Substitutions in a minibinder against a Jimgerdemannia flammicorona VHS domain-containing protein

Target, the VHS domain-containing protein: MGLFGFSKKIDPNSITGKIEAVVNPKKSAQNPATVDEIAVLVDASETGPEEASKALFKSLKSFKPTKQILALELLTGLADRSEKFRPQLANQTFVDFFYVNATVSWVDVTFKAKIIKAAQHWQNEYKGEESFVPAATLYQNIMSHRR

Starting minibinder, 66 residues: MEDEEESREEIIERIEQLQRRKEILAVLIKRFKGKDERIFRALSFQYTTVREKLEELREELAEQDQ

A model of the two together, with the target as the first chain:
Amino acid sequence: MGLFGFSKKIDPNSITGKIEAVVNPKKSAQNPATVDEIAVLVDASETGPEEASKALFKSLKSFKPTKQILALELLTGLADRSEKFRPQLANQTFVDFFYVNATVSWVDVTFKAKIIKAAQHWQNEYKGEESFVPAATLYQNIMSHRR
Amino acid sequence: MEDEEESREEIIERIEQLQRRKEILAVLIKRFKGKDERIFRALSFQYTTVREKLEELREELAEQDQ
């Protein structure tokens, strides 16, 4: 892939731009948006949930523990605040990613611990929500592996 | 402004680390093939994701060498 005519500047006021500022704390010259602010933007846009989940998953795929931890915290915060966003976590992509990162030996201990904590929270809070079942069962899958 | 710019040495270290993870994932994928479809799918997806990140880092390294 060449450099010419290819770089796109991300609008810093977009959902994607705000998420990238949250997960890249040393890069931003300004205060990043709060999770409440981003949740409002996600709820206000028909494509907001998909845009947010795409941006968050890009950060998870960085394989940089600090960025992954911040992305997971923001993901969890959005899921708790936005019913419209929660079905994005039912996506097998997120569940499979978190399962592997919670069970393999090389993953950063803090990130692994936060995945397990998030999975337990999702089970406890959303087990009755049909669209969330894959994420709500993640904790049991992780715990049965660790046995 | 570019996102966090890594040094050549940092990129090389990340490539080596992710290459090792990819090799371990390949072994795990073979172990679970035909035995646990959910685990096999999850490991296969992680392998693909690591491979894609490796390609990205190798391209970045090559661009720095230009």

All structures and outcomes described here were computed, and none was measured in an experiment.

The first design, E60I, was predicted to be tolerated, scoring about level with the starting sequence. Position 60 in the binder's second helix made no stable contact with the target as either glutamate or isoleucine. A salt bridge appeared elsewhere, between binder D3 and target K64, without a clear benefit. The starting sequence remained the template, the best design so far and the base for further substitutions.

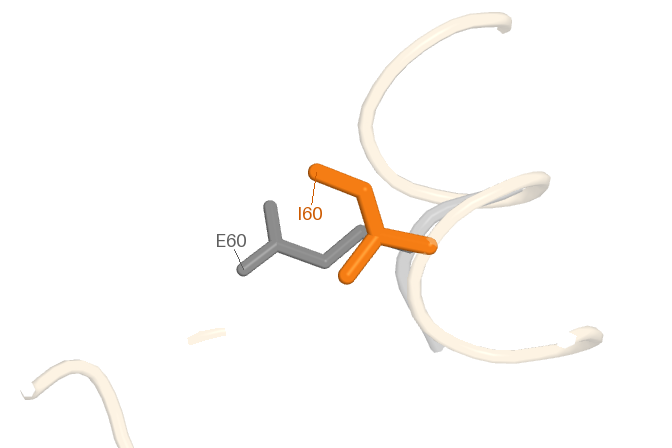
Close-up of E60I, with the old side chain gray and the new one orange; target residues, blue in these views, are too distant to appear here. Dashes in these pictures mark polar contacts in a single prediction; a bond that most other predictions lack is treated as absent in the text.

Q46L was strongly disfavored by the calculation. In the template, Q46 of the second helix lay against target F63, F97 and V100 and formed a hydrogen bond with N101. With leucine, the binder could not be placed reliably on the target. Leucine cannot make that hydrogen bond and branches where glutamine does not, so either chemistry or shape may have been responsible. Q46 was kept.

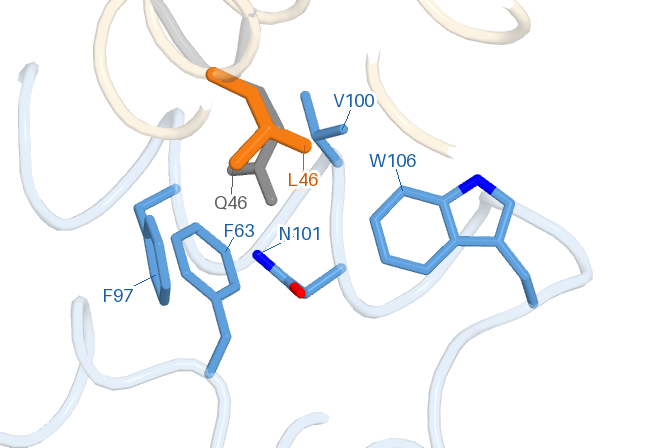
Q46L with target F63, F97, V100, N101 and W106.

E6D+R14K+L28Q+R41S was predicted to be severely damaging and gave no dependable binding mode. In the template, binder E6 had formed a salt bridge with target K64, while R14 rested against that lysine, despite their like charges, and hydrogen-bonded to the backbone of target S62. Binder R41 had contacted target Q92 and paired with D96, and L28 had only grazed target V104. Shortening E6 and R14 and removing the charge of R41 could each have disturbed these polar contacts, but the loss could not be assigned to any one substitution.

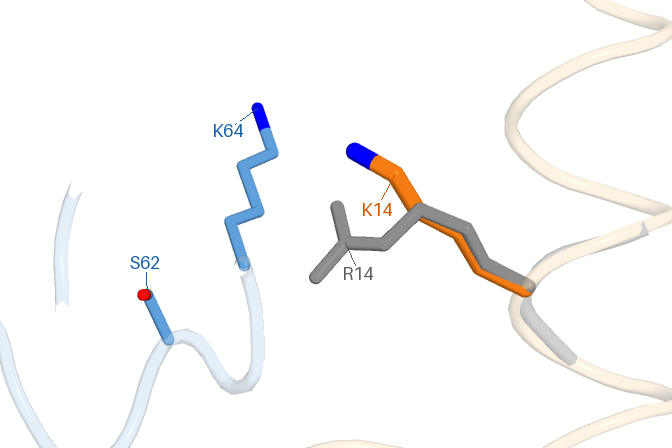
R14K with target S62 and K64, the variant superimposed on the earlier design's pose.

L25D underperformed in silico by a wide margin. L25, in the first helix, had packed against target W106, whereas the aspartate only brushed S105. The binder shifted: its R21 reached target F63 and the W106 backbone, and its F32 met V104, but R41 lost the salt bridge to target D96 and Q46 left F97 and V100. A short, charged side chain is a poor substitute for leucine against an indole ring, which probably explained the rearrangement.

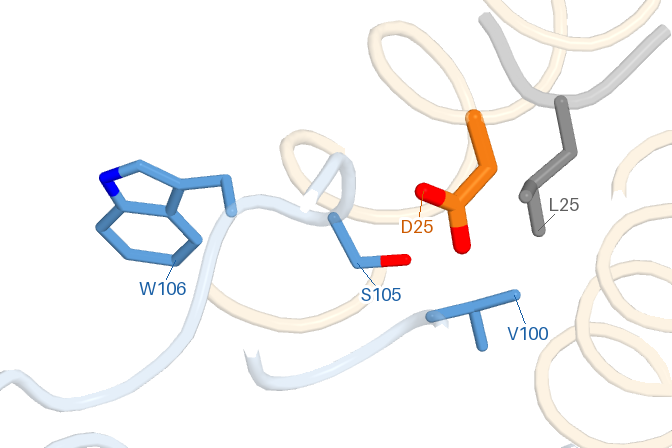
L25D with target V100, S105 and W106.

E4Q+E6R+R21Q+E63Q was computed to be highly unfavorable, and no credible complex emerged. Binder E4 and E63 had made no lasting target contacts, but E6R put a positive charge where glutamate had paired with target K64, and R21Q shortened a side chain that had lain on target W106. Both were plausible causes, although this design did not separate them. The template was unchanged.

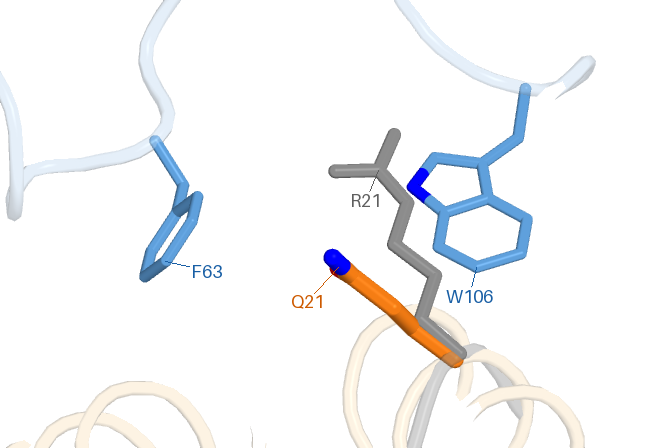
R21Q with target F63 and W106, the variant overlaid on the earlier design's pose.

T49L was predicted to be advantageous. Threonine at this position in the second helix had touched target K61 and F63, while leucine reached F57, F63 and F97. The larger, wholly nonpolar side chain appeared to fill a cluster of phenylalanines that threonine had only partly engaged, and leucine also suits a helix better. This design became the template.

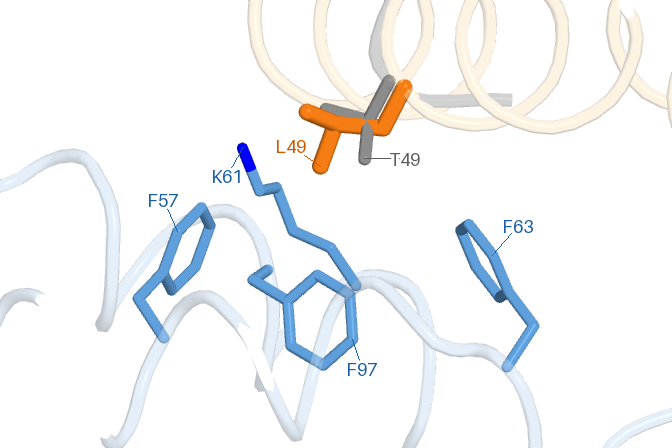
T49L with target F57, K61, F63 and F97.

F45L was computed to be neutral. The binder's phenylalanine had contacted target F57 and T93, and the leucine settled against T93, D96 and F97 instead. Binder R38 gained contact with target Y99 and I39 with H145, while Q46 lost F97. These changes seemed to offset one another, suggesting that an aromatic ring was unnecessary here. The substitution was not adopted at this stage.

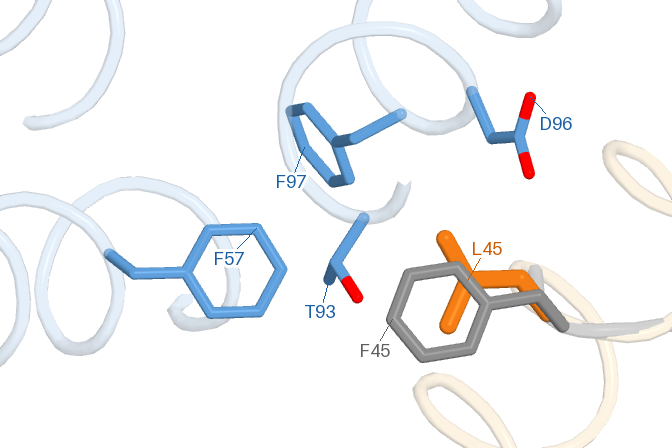
F45L with target F57, T93, D96 and F97.

E6L was heavily disfavored by the calculation, leaving the binder without a well-defined position on the target. Leucine could not replace the salt bridge from E6, in the binder's N-terminal loop, to target K64. This single substitution pointed to that charge pair as important. It was also consistent with the earlier combinations containing E6D and E6R, though it did not prove the cause of either loss.

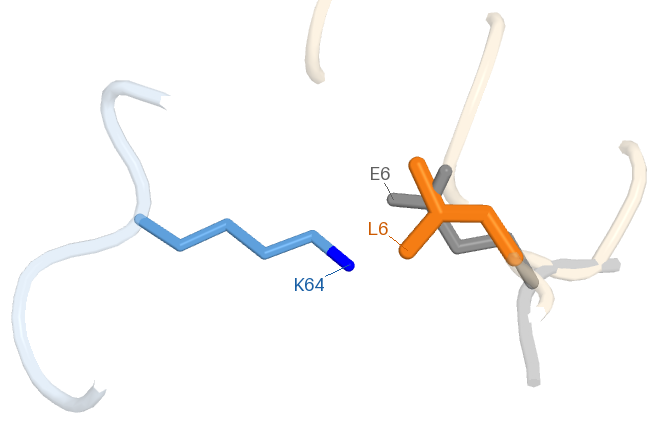
E6L with target K64, the variant superimposed on the earlier design's pose.

I39P was predicted to be tolerated. Binder I39 had rested on target Y99, which the proline scarcely reached, but binder R38 and A42 picked up contacts with that ring and may have compensated. Proline usually disrupts helices, and its location near the start of the second helix probably limited the cost. The template kept isoleucine.

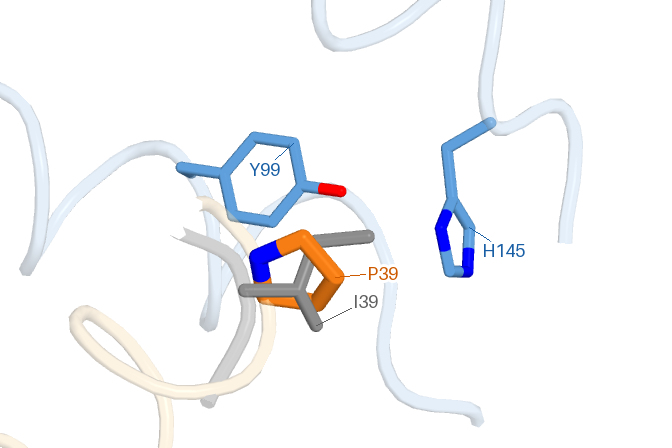
I39P with target Y99 and H145.

E60I, now made on the T49L template, again had no clear effect in the calculation. Neither side chain engaged the target, so exchanging a charge for a hydrophobic group offered the interface nothing evident.

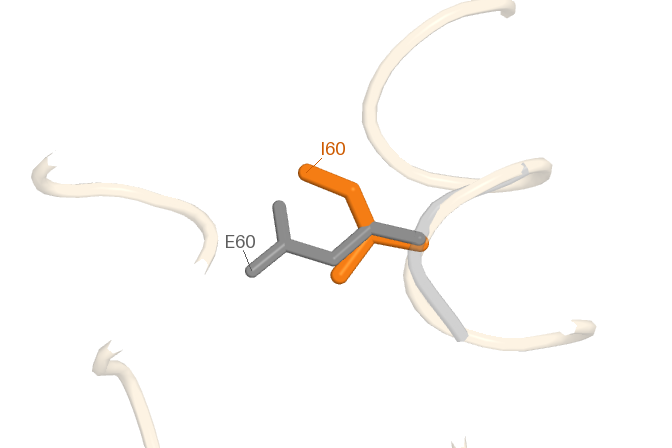
Close-up of E60I, with no target residue near enough to be drawn.

The neighboring substitution E59I was also computed to be neutral. This position in the binder's second helix lacked a persistent target contact both before and after the change, and the template stayed as it was.

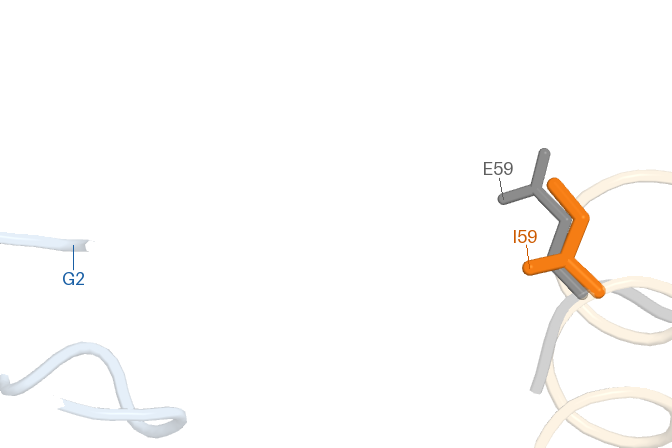
E59I with target G2.

Q46I was predicted to be tolerated. Isoleucine kept the packing against target F97 and V100 but gave up the F63 contact and the hydrogen bond to N101. That bond was therefore dispensable in this template, and its loss was an incomplete explanation for Q46L. Isoleucine might have fitted better than leucine, or binder L49, absent from the earlier design, might have steadied the site. Glutamine was retained.

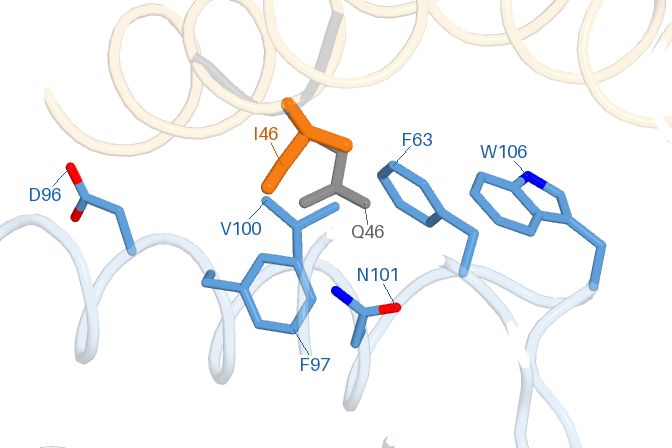
Q46I with target F63, D96, F97, V100, N101 and W106.

E4Q+R21K+V50L+E63K fell far behind the template in silico. Binder K21 still lay on target W106, and L50 still met target F63, as valine had. Binder Q4 made a new, marginal contact with target K26, while binder position 63 remained out of contact. The contacts did not explain so large a loss, and no substitution could be singled out.

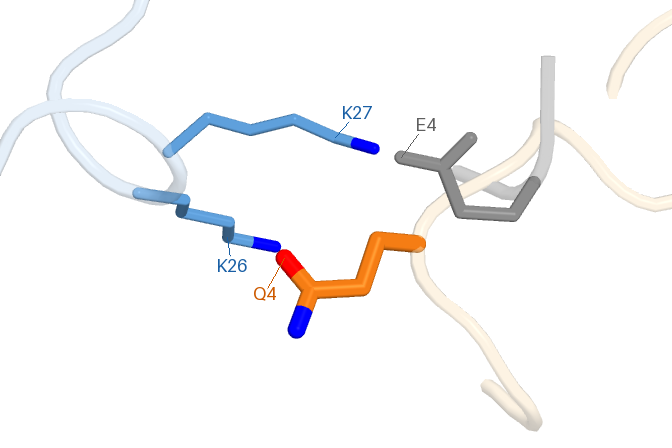
E4Q with target K26 and K27, the old binder overlaid on the new pose.

I24Q was computed to be neutral. Glutamine at this first-helix position packed against target W106, as isoleucine had. Its methylene groups could presumably cover the ring while the amide stayed exposed to solvent. The substitution was not carried forward.

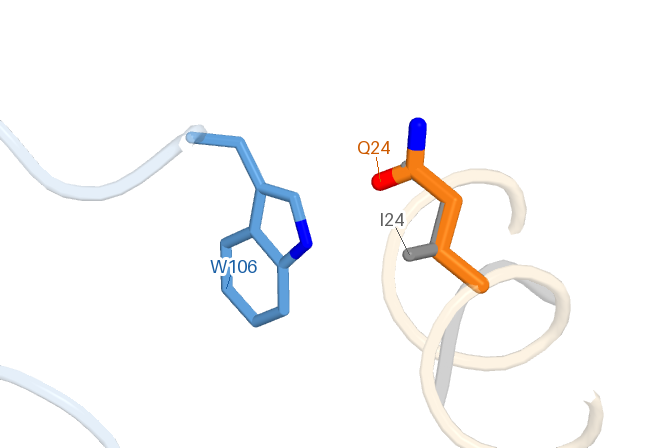
I24Q with target W106.

E4I was predicted to be tolerated and left the template unchanged. Neither residue held a consistent contact with the target from this position in the binder's N-terminal loop. The acidic side chain thus appeared much less important here than at nearby E6.

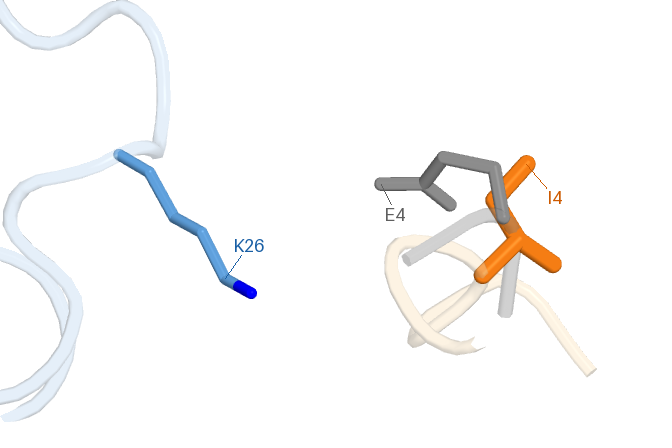
E4I with target K26.

I24K+F45L+V50T+E60I outperformed the template in silico. Binder K24 stayed against target W106, probably through its long aliphatic stem, and L45 again exchanged target F57 for D96 and F97 while keeping T93. T50 only skimmed target F63, where valine had packed, and I60 made no stable contact. Elsewhere, binder L28 gained target W106, R38 gained Y99 and I39 gained H145, while Q46 lost F63 and F97. F45L and E60I had each been neutral alone, and I24K and V50T were never tested singly, so the gain could be credited only to the combination. All four substitutions entered the template.

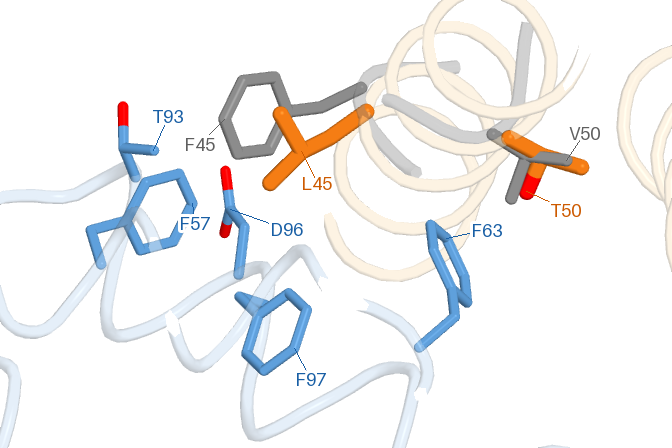
F45L and V50T with target F57, F63, T93, D96 and F97.

Q17W was predicted to be damaging. Q17, in the binder's first helix, had made no sustained target contact, and the tryptophan packed against target W106. The added contact did not account for the decline. One possibility was that the bulky ring crowded a site already covered by binder R21, K24, L25 and L28. Q17 was kept.

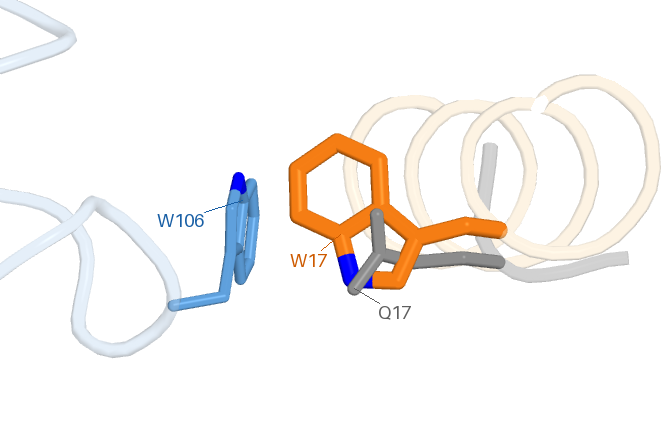
Q17W with target W106.

The best design overall carried I24K+F45L+T49L+V50T+E60I. It was computed to be far more favorable than the starting minibinder, with a confidently modelled interface.

Its sequence was: MEDEEESREEIIERIEQLQRRKEKLAVLIKRFKGKDERIFRALSLQYTLTREKLEELREILAEQDQ

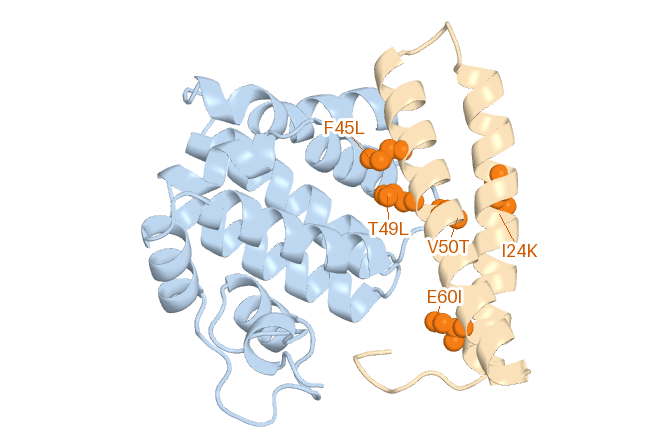
The whole final complex, with the target pale blue, the binder pale orange and the side chains that differ from the start shown as orange spheres.

The predictions favored nonpolar packing against the target's aromatic residues, supported by polar contacts around them. Leucine at binder position 49, which contacted target F57, K61, F63 and F97 in the final model, was the only individually demonstrated gain. Target W106 was best served by keeping leucine at binder position 25, while position 24 accepted isoleucine, glutamine or lysine. Binder position 45 took either phenylalanine or leucine. Position 46 suited glutamine, which hydrogen-bonded to target N101, or isoleucine once L49 was present.

Among the polar contacts, the calculations gave the clearest support to glutamate at binder position 6, paired with target K64. The final model also held binder R14 against the target S62 backbone, R21 on W106, R41 with D96, R38 with Y99 and N141, and K53 against S62 and F63, along with L18 on target F63 and A42 and L43 on V100. None of these positions was varied alone, so their separate contributions remained uncertain.

The predictions argued against removing the charge at binder position 6, placing aspartate at 25, adding tryptophan at 17 and, at least in the starting sequence, using leucine at 46. Isoleucine at binder positions 4, 59 or 60, outside the main contact surface, brought no computed benefit on its own.